# Tuning a nanobody against the copper chaperone PCu(A)C

The target is the copper chaperone PCu(A)C from a Gammaproteobacteria bacterium: MKLLKYTVITLVFISDISLANLSLENSWVRAAPMNSTKMSAYGLLKNNTMSSFNLIRIEASGFKNTQIHQSQINKEIMSMKELKNFTIEANSEIELTPGGKHIMLQSPMKIFKIDDSVELLLFFESSYEEKVIRVNAPIKREAP

The starting nanobody, numbered sequentially along its chain, is: EVQLVESGGGLVQAGGSLRLSCVASGILLSGFYIAWYRQPPGNERDWVATIIGGLTDYADSVKGRFTVSRDNAKNTLYLQMNSLEPEDTATYYCWDEFYGIWGQGTLVTVSS

The predicted pose of the binder on its target:
Amino acid sequence: MKLLKYTVITLVFISDISLANLSLENSWVRAAPMNSTKMSAYGLLKNNTMSSFNLIRIEASGFKNTQIHQSQINKEIMSMKELKNFTIEANSEIELTPGGKHIMLQSPMKIFKIDDSVELLLFFESSYEEKVIRVNAPIKREAP
Amino acid sequence: EVQLVESGGGLVQAGGSLRLSCVASGILLSGFYIAWYRQPPGNERDWVATIIGGLTDYADSVKGRFTVSRDNAKNTLYLQMNSLEPEDTATYYCWDEFYGIWGQGTLVTVSS
């Protein structure tokens, strides 16, 4: 008399659930001449959450002030305008580029060289929560 | 459309001088980040010099020999190259920050 015991292996399908988060991918800061009063940071800002967030503050290591700027051309003159309200919508991304939106880093407190990095803290706020992201942005002459 | 056009390259004896020009069109030079790069034969492009807001910076290999300057009336960036050496032989390029574009380049050949 043969007793077959079957172990039922329940296959639990684990969907890949990406953690909902804010990120700044491929971040970098453009190298500038000594005594420059401003530098710019770039990258791909992603919001993989279901909530829109306002970027309310940026802190950059070795800089006194930061802003979000938009590059423009008007009558062949390039200018930059501060964006006082910056929102990244739910499930969206914004490319920060030299010719578009970018992070302006003002009043460097040390000399920055190609081998350096800038630590960026980006402070976000929604109706329900606050988020802070930290990235190290390498100093480069061109986009990575 | 924005364009950068380099000129002034040619053949020069070691110890000689050349002045390169980069003429911009479609955008005026004003607070504009522009750089000179060069590509030696068989090598990658190397950074040479940068100008923004009247501030300049140079690669160590060219400091004291090369000077970048700007003429806003002509919408032109210059690279004055003095005391040229055979190692300065390369195609020289303008590059701009706003569009991330290159000019077509101008060839500099330095002979002994």
């Amino acid at each position: 008399m043969k007793l077959l015991k079957y172990t039922v292996i329940t296959l639990v399908f684990i969907s890949d659930i990406s953690l909902a988060n804010l990120s700044l991918e491929n971040s970098w800061v453009r190298a500038a001449p000594m005594n420059s009063t401003k530098m710019s940071a770039y990258g791909l800002l992603k919001n993989n959450t279901m909530s829109s967030f306002n970027l309310i503050r940026i802190e950059a290591s070795g800089f006194k002030n930061t802003q979000i700027h938009q590059s423009q051309i008007n009558k062949e003159i390039m200018s930059m305008k501060e964006l006082k309200n910056f929102t990244i919508e739910a499930n969206s991304e914004i490319e920060l580029t030299p010719g578009g939106k970018h992070i302006m880093l003002q009043s460097p407190m040390k000399i920055f060289k190609i081998d350096d990095s800038v630590e960026l803290l980006l402070f976000f706020e929604s109706s329900y929560e606050e988020k802070v992201i930290r990235v190290n942005a390498p100093i480069k002459r061109e986009a990575p | 459309e924005v364009q950068l056009v380099e000129s002034g390259g040619g053949l020069v004896q070691a110890g000689g001088s050349l002045r390169l020009s980069c003429v911009a069109s479609g955008i005026l030079l004003s607070g504009f980040y522009i750089a000179w790069y060069r590509q030696p034969p068989g090598n990658e492009r190397d950074w040479v010099a940068t100008i923004i807001g009247g501030l300049t910076d140079y690669a160590d290999s060219v400091k004291g020999r090369f000077t970048v300057s700007r003429d806003n009336a002509k919408n032109t960036l210059y690279l004055q190259m003095n005391s040229l050496e055979p190692e300065d032989t390369a195609t020289y390029y303008c590059w701009d920050e706003f569009y991330g574009i290159w000019g077509q380049g101008t060839l500099v050949t330095v002979s002994s």

Every structure here is a computer prediction, and every effect is calculated from the modelled interface, not measured.

## The CDR loops at target M78 and P33

What does I27->L do in the binder's CDR1? The candidate scores below its parent, the starting design. I27 rests against target M78, whereas the leucine version has no reliably predicted placement on the target. The two side chains are equal in size and similarly hydrophobic, so shape may matter here: isoleucine branches next to the backbone, and leucine one carbon farther out.

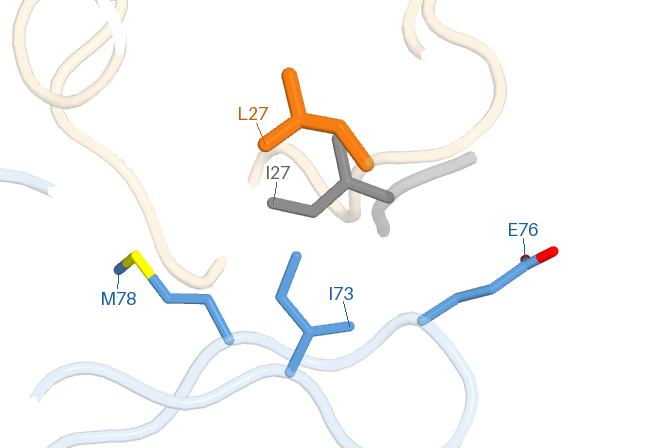
I27->L is overlaid on the parent's pose, with the old side chain in gray, the new one in orange and target I73, E76 and M78 in blue. Dashes in these pictures mark polar contacts in a single prediction; the text counts only contacts that most of the models share.

How does the binder fare with D57->M/Y99->L? The predicted effect is negative. In the parent, D57 of CDR2 lies against target P33, and Y99 of CDR3 against target I73. The pair removes a charge and an aromatic ring, but the candidate's binding mode is too uncertain to show whether either loss is responsible.

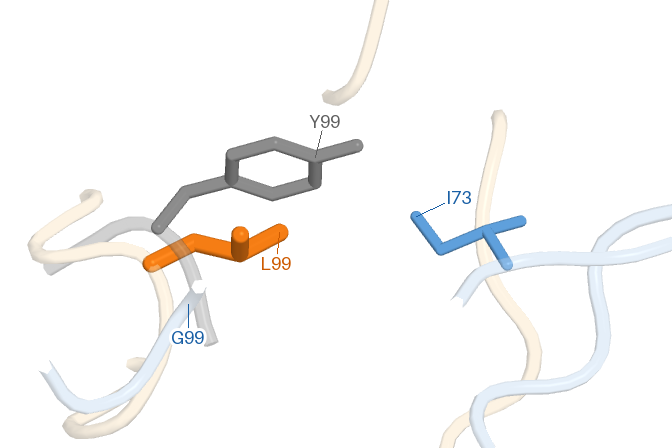
Y99->L is shown on the parent's pose beside target I73 and G99.

What about T50->R/D57->Y, both in CDR2? Predicted affinity is lower, and the starting design remains the parent. Both original residues touch target P33, and no dependable complex emerges once they are replaced. Arginine and tyrosine are much larger than the residues they replace, so crowding around the proline is one possible cause.

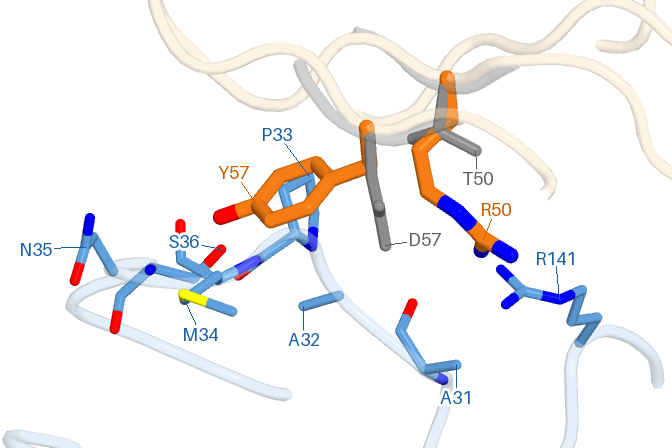
T50->R/D57->Y is superimposed on the parent's pose near target A31 through S36 and R141.

What happens with F98->N/Y99->I in CDR3? This candidate scores far above the parent and takes its place. Binder F98 contacts target S71, I73, M78 and G99, while the smaller N98 sits against M78 and M80. At binder position 99, the contact moves from target I73 to M78.

The rest of the interface adjusts too. Binder I27 reaches target I73, binder F32 meets target S40, and binder Y37 forms a hydrogen bond to target R30, which loses its packing with binder W95. Shedding two neighboring rings may let the nanobody settle more comfortably, although neither change can take the credit alone.

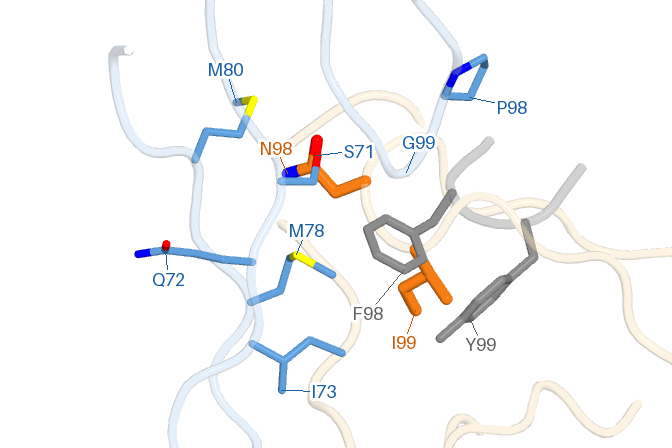
F98->N/Y99->I appears among target S71, I73, M78, M80 and G99.

## Around target E76, R30 and the P33 loop

Where does L28->N/E97->L leave the new parent? The predicted effect is strongly negative. Binder L28 makes a backbone-to-backbone hydrogen bond with target E76. Binder E97 forms a salt bridge with target R30, hydrogen bonds to Y42, pairs its backbone with that of G99 and presses against P98.

The candidate cannot be placed with confidence. Asparagine could in principle keep a backbone bond, but leucine cannot supply glutamate's polar side-chain contacts, which makes position 97 the likelier cause.

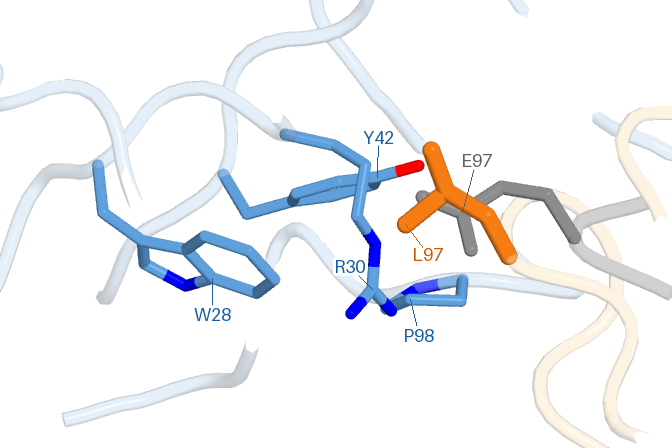
E97->L is drawn on the parent's pose with target W28, R30, Y42 and P98.

How does I52->S in CDR2 compare? Predicted affinity is higher, and the change is carried forward. Isoleucine and serine both touch target P33, so the contacts do not explain the gain. A small polar side chain may simply be easier to accommodate beside this target loop.

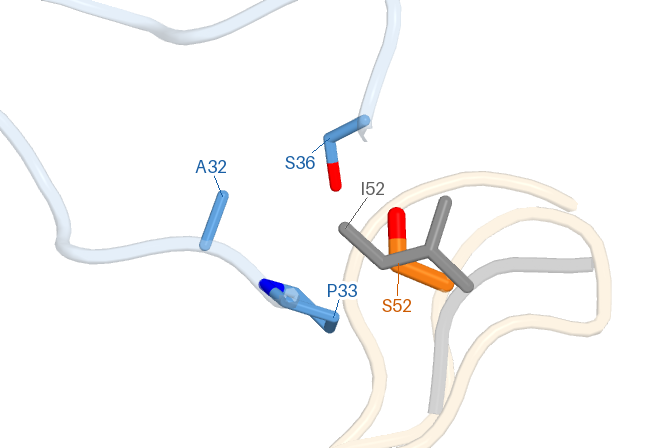
I52->S is shown next to target A32, P33 and S36.

What follows from Y33->R/G100->V? The candidate scores far below the parent. Binder Y33 only grazes target A31 and A32, and binder G100 only brushes target P98 and G99, yet the altered nanobody has no convincing docked position. Arginine could bring a positive charge too near target R30, and valine could restrict a backbone that needs glycine's freedom. This pairing cannot distinguish the two ideas.

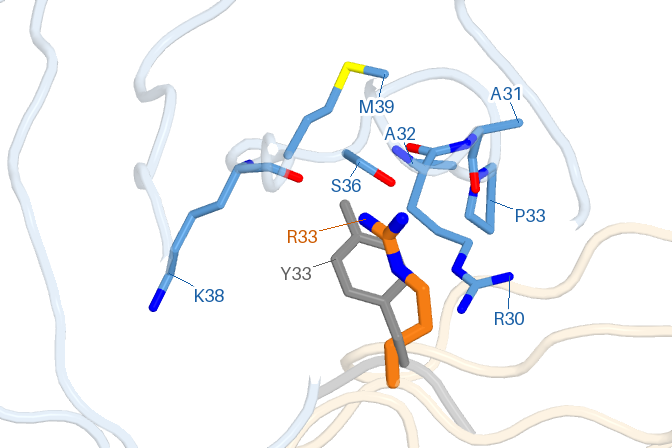
Y33->R is overlaid on the parent's pose near target R30, A31, A32 and P33.

## CDR1 beside target I73 and M78

What is the effect of I27->W/G100->Y? Predicted affinity is much lower. Binder I27 packs against target I73 and M78, but tryptophan, for all its size, makes only glancing contact with E76 and M78. Binder N98 also loses target M80.

Some contacts do appear: binder Y100, W95 and I99 pack against target P98, R30 and I73, respectively. These additions apparently do not make up for what is disturbed, a reminder that new contacts need not mean a better fit.

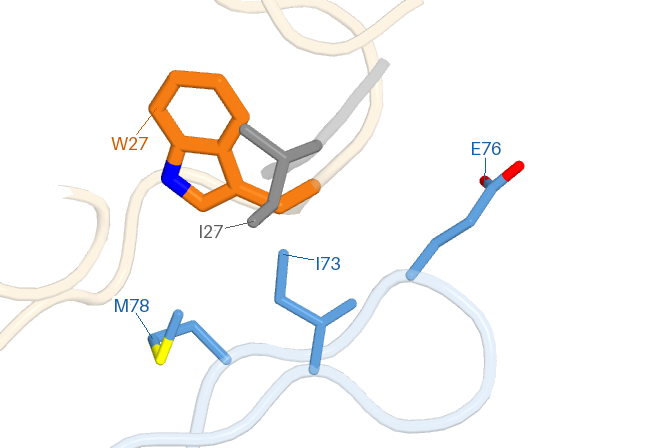
I27->W is shown with target I73, E76 and M78.

And what of I27->T/I34->L? The predicted effect is positive, so this candidate becomes the parent. T27 trades isoleucine's hydrophobic packing for hydrogen bonds to the backbone of target E76 and M78, while binder V2 takes up contact with target I73. New hydrogen bonds also link binder Y33 to the backbone of target A31, and binder N98 to target S71.

Threonine keeps isoleucine's branching and adds a hydroxyl, which may explain why it suits a site where the leucine and tryptophan candidates fall short. Binder position 34 has no consistent target contact before or after, but an indirect contribution from L34 remains possible.

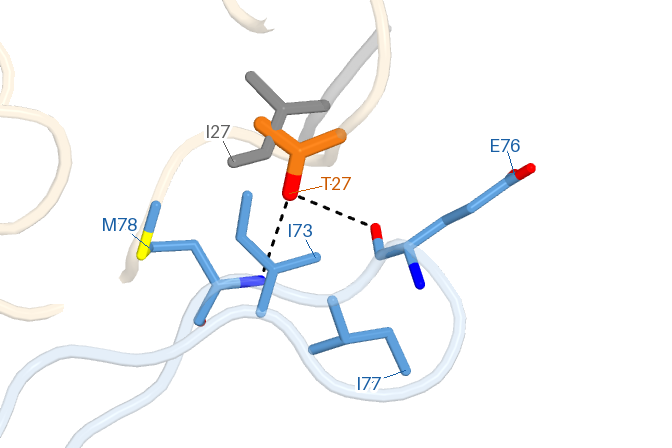
I27->T appears alongside target I73, E76, I77 and M78.

## The patches around target Y42 and P33

How does L55->K/E97->Y turn out? It scores far below the parent. Binder L55 lies against target P33 and N35, while binder E97 bonds to target R30 and Y42. The candidate's orientation is unresolved, so any explanation rests on chemistry. Tyrosine cannot replace the salt bridge and needs more room, and lysine puts a charge where a hydrophobic side chain packs.

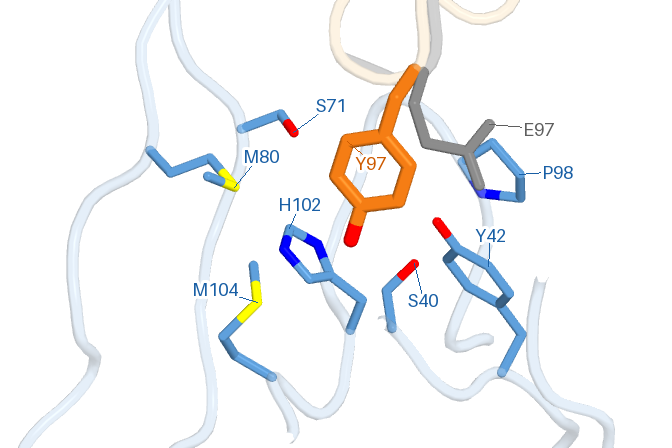
E97->Y is placed on the parent's pose among target S40, Y42, M80 and P98.

What does S30->D/D57->Y bring? The predicted effect is large and negative. Binder S30 has only a light contact with target M78, but in this parent D57 both touches target P33 and forms a salt bridge with R141. Tyrosine gives up that charge pairing, and no trustworthy complex is predicted. Every candidate that replaces D57 scores below its parent, which suggests the aspartate is useful, though it is never changed alone.

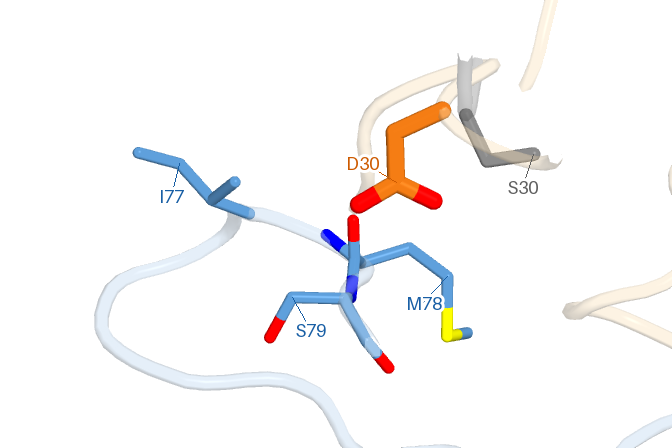
S30->D is superimposed on the parent's pose beside target I77, M78 and S79.

How does the interface respond to L28->I/E97->W? Predicted affinity is far lower. Binder L28 contributes its backbone bond to target E76, which isoleucine could also make, whereas tryptophan offers target R30 no counter-charge in place of E97. With no reliable arrangement to inspect, the loss of glutamate is again the leading suspect.

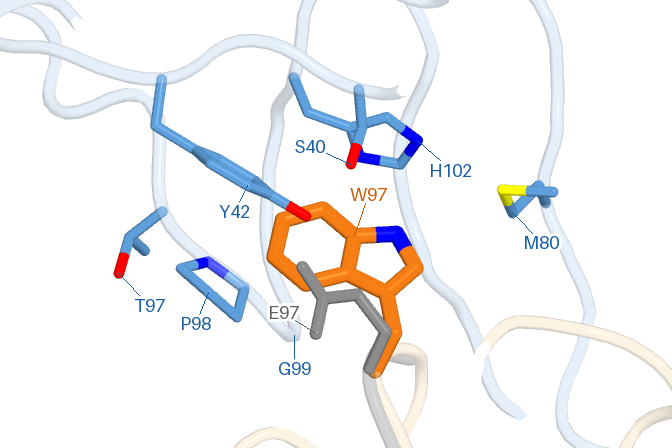
E97->W is drawn on the parent's pose with target S40, Y42, P98 and G99.

What does E97->Q do by itself? The candidate scores far below the parent. Glutamine is nearly the same shape as glutamate and stays in the site, hydrogen bonding to target R30, S40 and Y42 and keeping the backbone bond to G99. The salt bridge with R30 is gone, however.

Elsewhere, binder N98 loses its hold on target S71 and binder F32 loses target S40, while binder Y33 and W95 gain packing against target A32 and R30. Because this change stands alone, it is the best evidence that position 97 needs a negative charge and that neutral hydrogen bonds are a poor substitute.

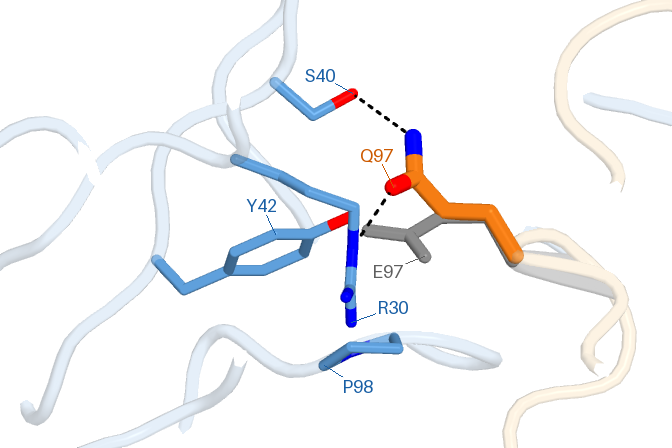
E97->Q is shown with target R30, S40, Y42 and P98.

What comes of E97->M/I99->N? The predicted effect is sharply negative. Methionine has glutamate's reach but no charge to offer target R30, and asparagine replaces the hydrophobic side chain that I99 sets against target M78. The candidate has no well-defined position on the target. Its result fits the other replacements of E97, so it says little about position 99.

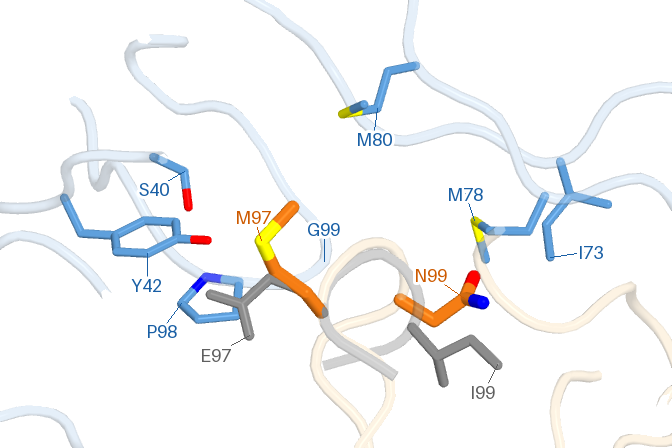
E97->M/I99->N is overlaid on the parent's pose near target Y42, I73, M78 and P98.

How does S52->K fare in CDR2? Predicted affinity is much lower, and the serine stays. S52 tucks against target P33, while the lysine version yields no credible binding geometry. Serine outscores both isoleucine and lysine here, which suggests limited room, though lysine's charge near target K38 could also count against it.

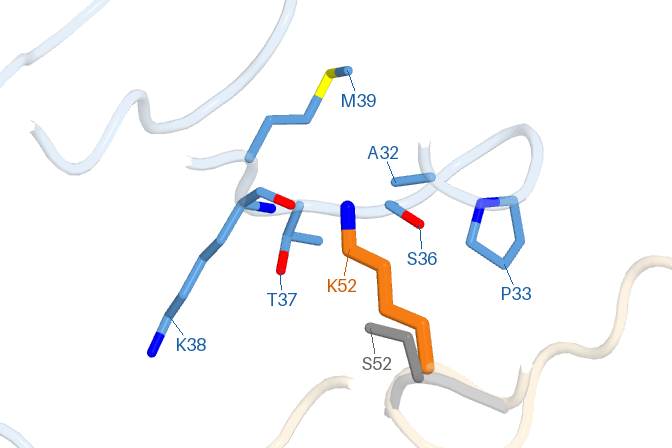
S52->K is shown on the parent's pose with target A32, P33, S36 and K38.

## The whole interface

The best design carries I27->T/I34->L/I52->S/F98->N/Y99->I. It scores far above the starting nanobody, and its interface is predicted with confidence.

Its sequence is: EVQLVESGGGLVQAGGSLRLSCVASGTLLSGFYLAWYRQPPGNERDWVATISGGLTDYADSVKGRFTVSRDNAKNTLYLQMNSLEPEDTATYYCWDENIGIWGQGTLVTVSS

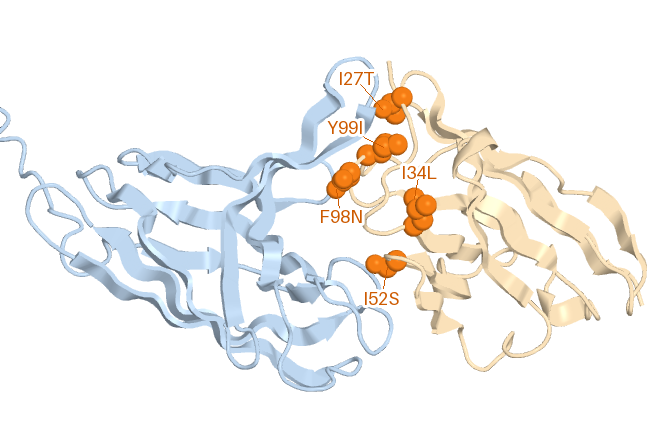
The final complex is shown with the target in pale blue, the binder in pale orange and the side chains that differ from the start as orange spheres.

The predictions favor a binder with glutamate at 97, paired with target R30 and hydrogen bonded to Y42. Along the target surface from S71 to M80, they favor compact side chains: threonine at binder position 27 to bond with the target backbone, and asparagine and isoleucine at 98 and 99 in place of two aromatic rings. The support for T27 comes together with L34, and that for N98 together with I99.

Beside target P33, the preference is for a small residue such as serine at binder position 52, and probably for aspartate at 57 to meet target R141. The modelled interface also draws on binder F32 against target M80 and M104, and on framework Y37, R45 and W47 around target R141 and E142, though none of these is varied.

The clearest things to avoid are removing the charge at binder position 97, placing lysine at 52 and, less severely, leucine at 27. Paired changes also caution against extra bulk at 27, 50, 57 and 100. Overall, the predictions favor modest side chains with well-placed polar groups over added hydrophobic surface.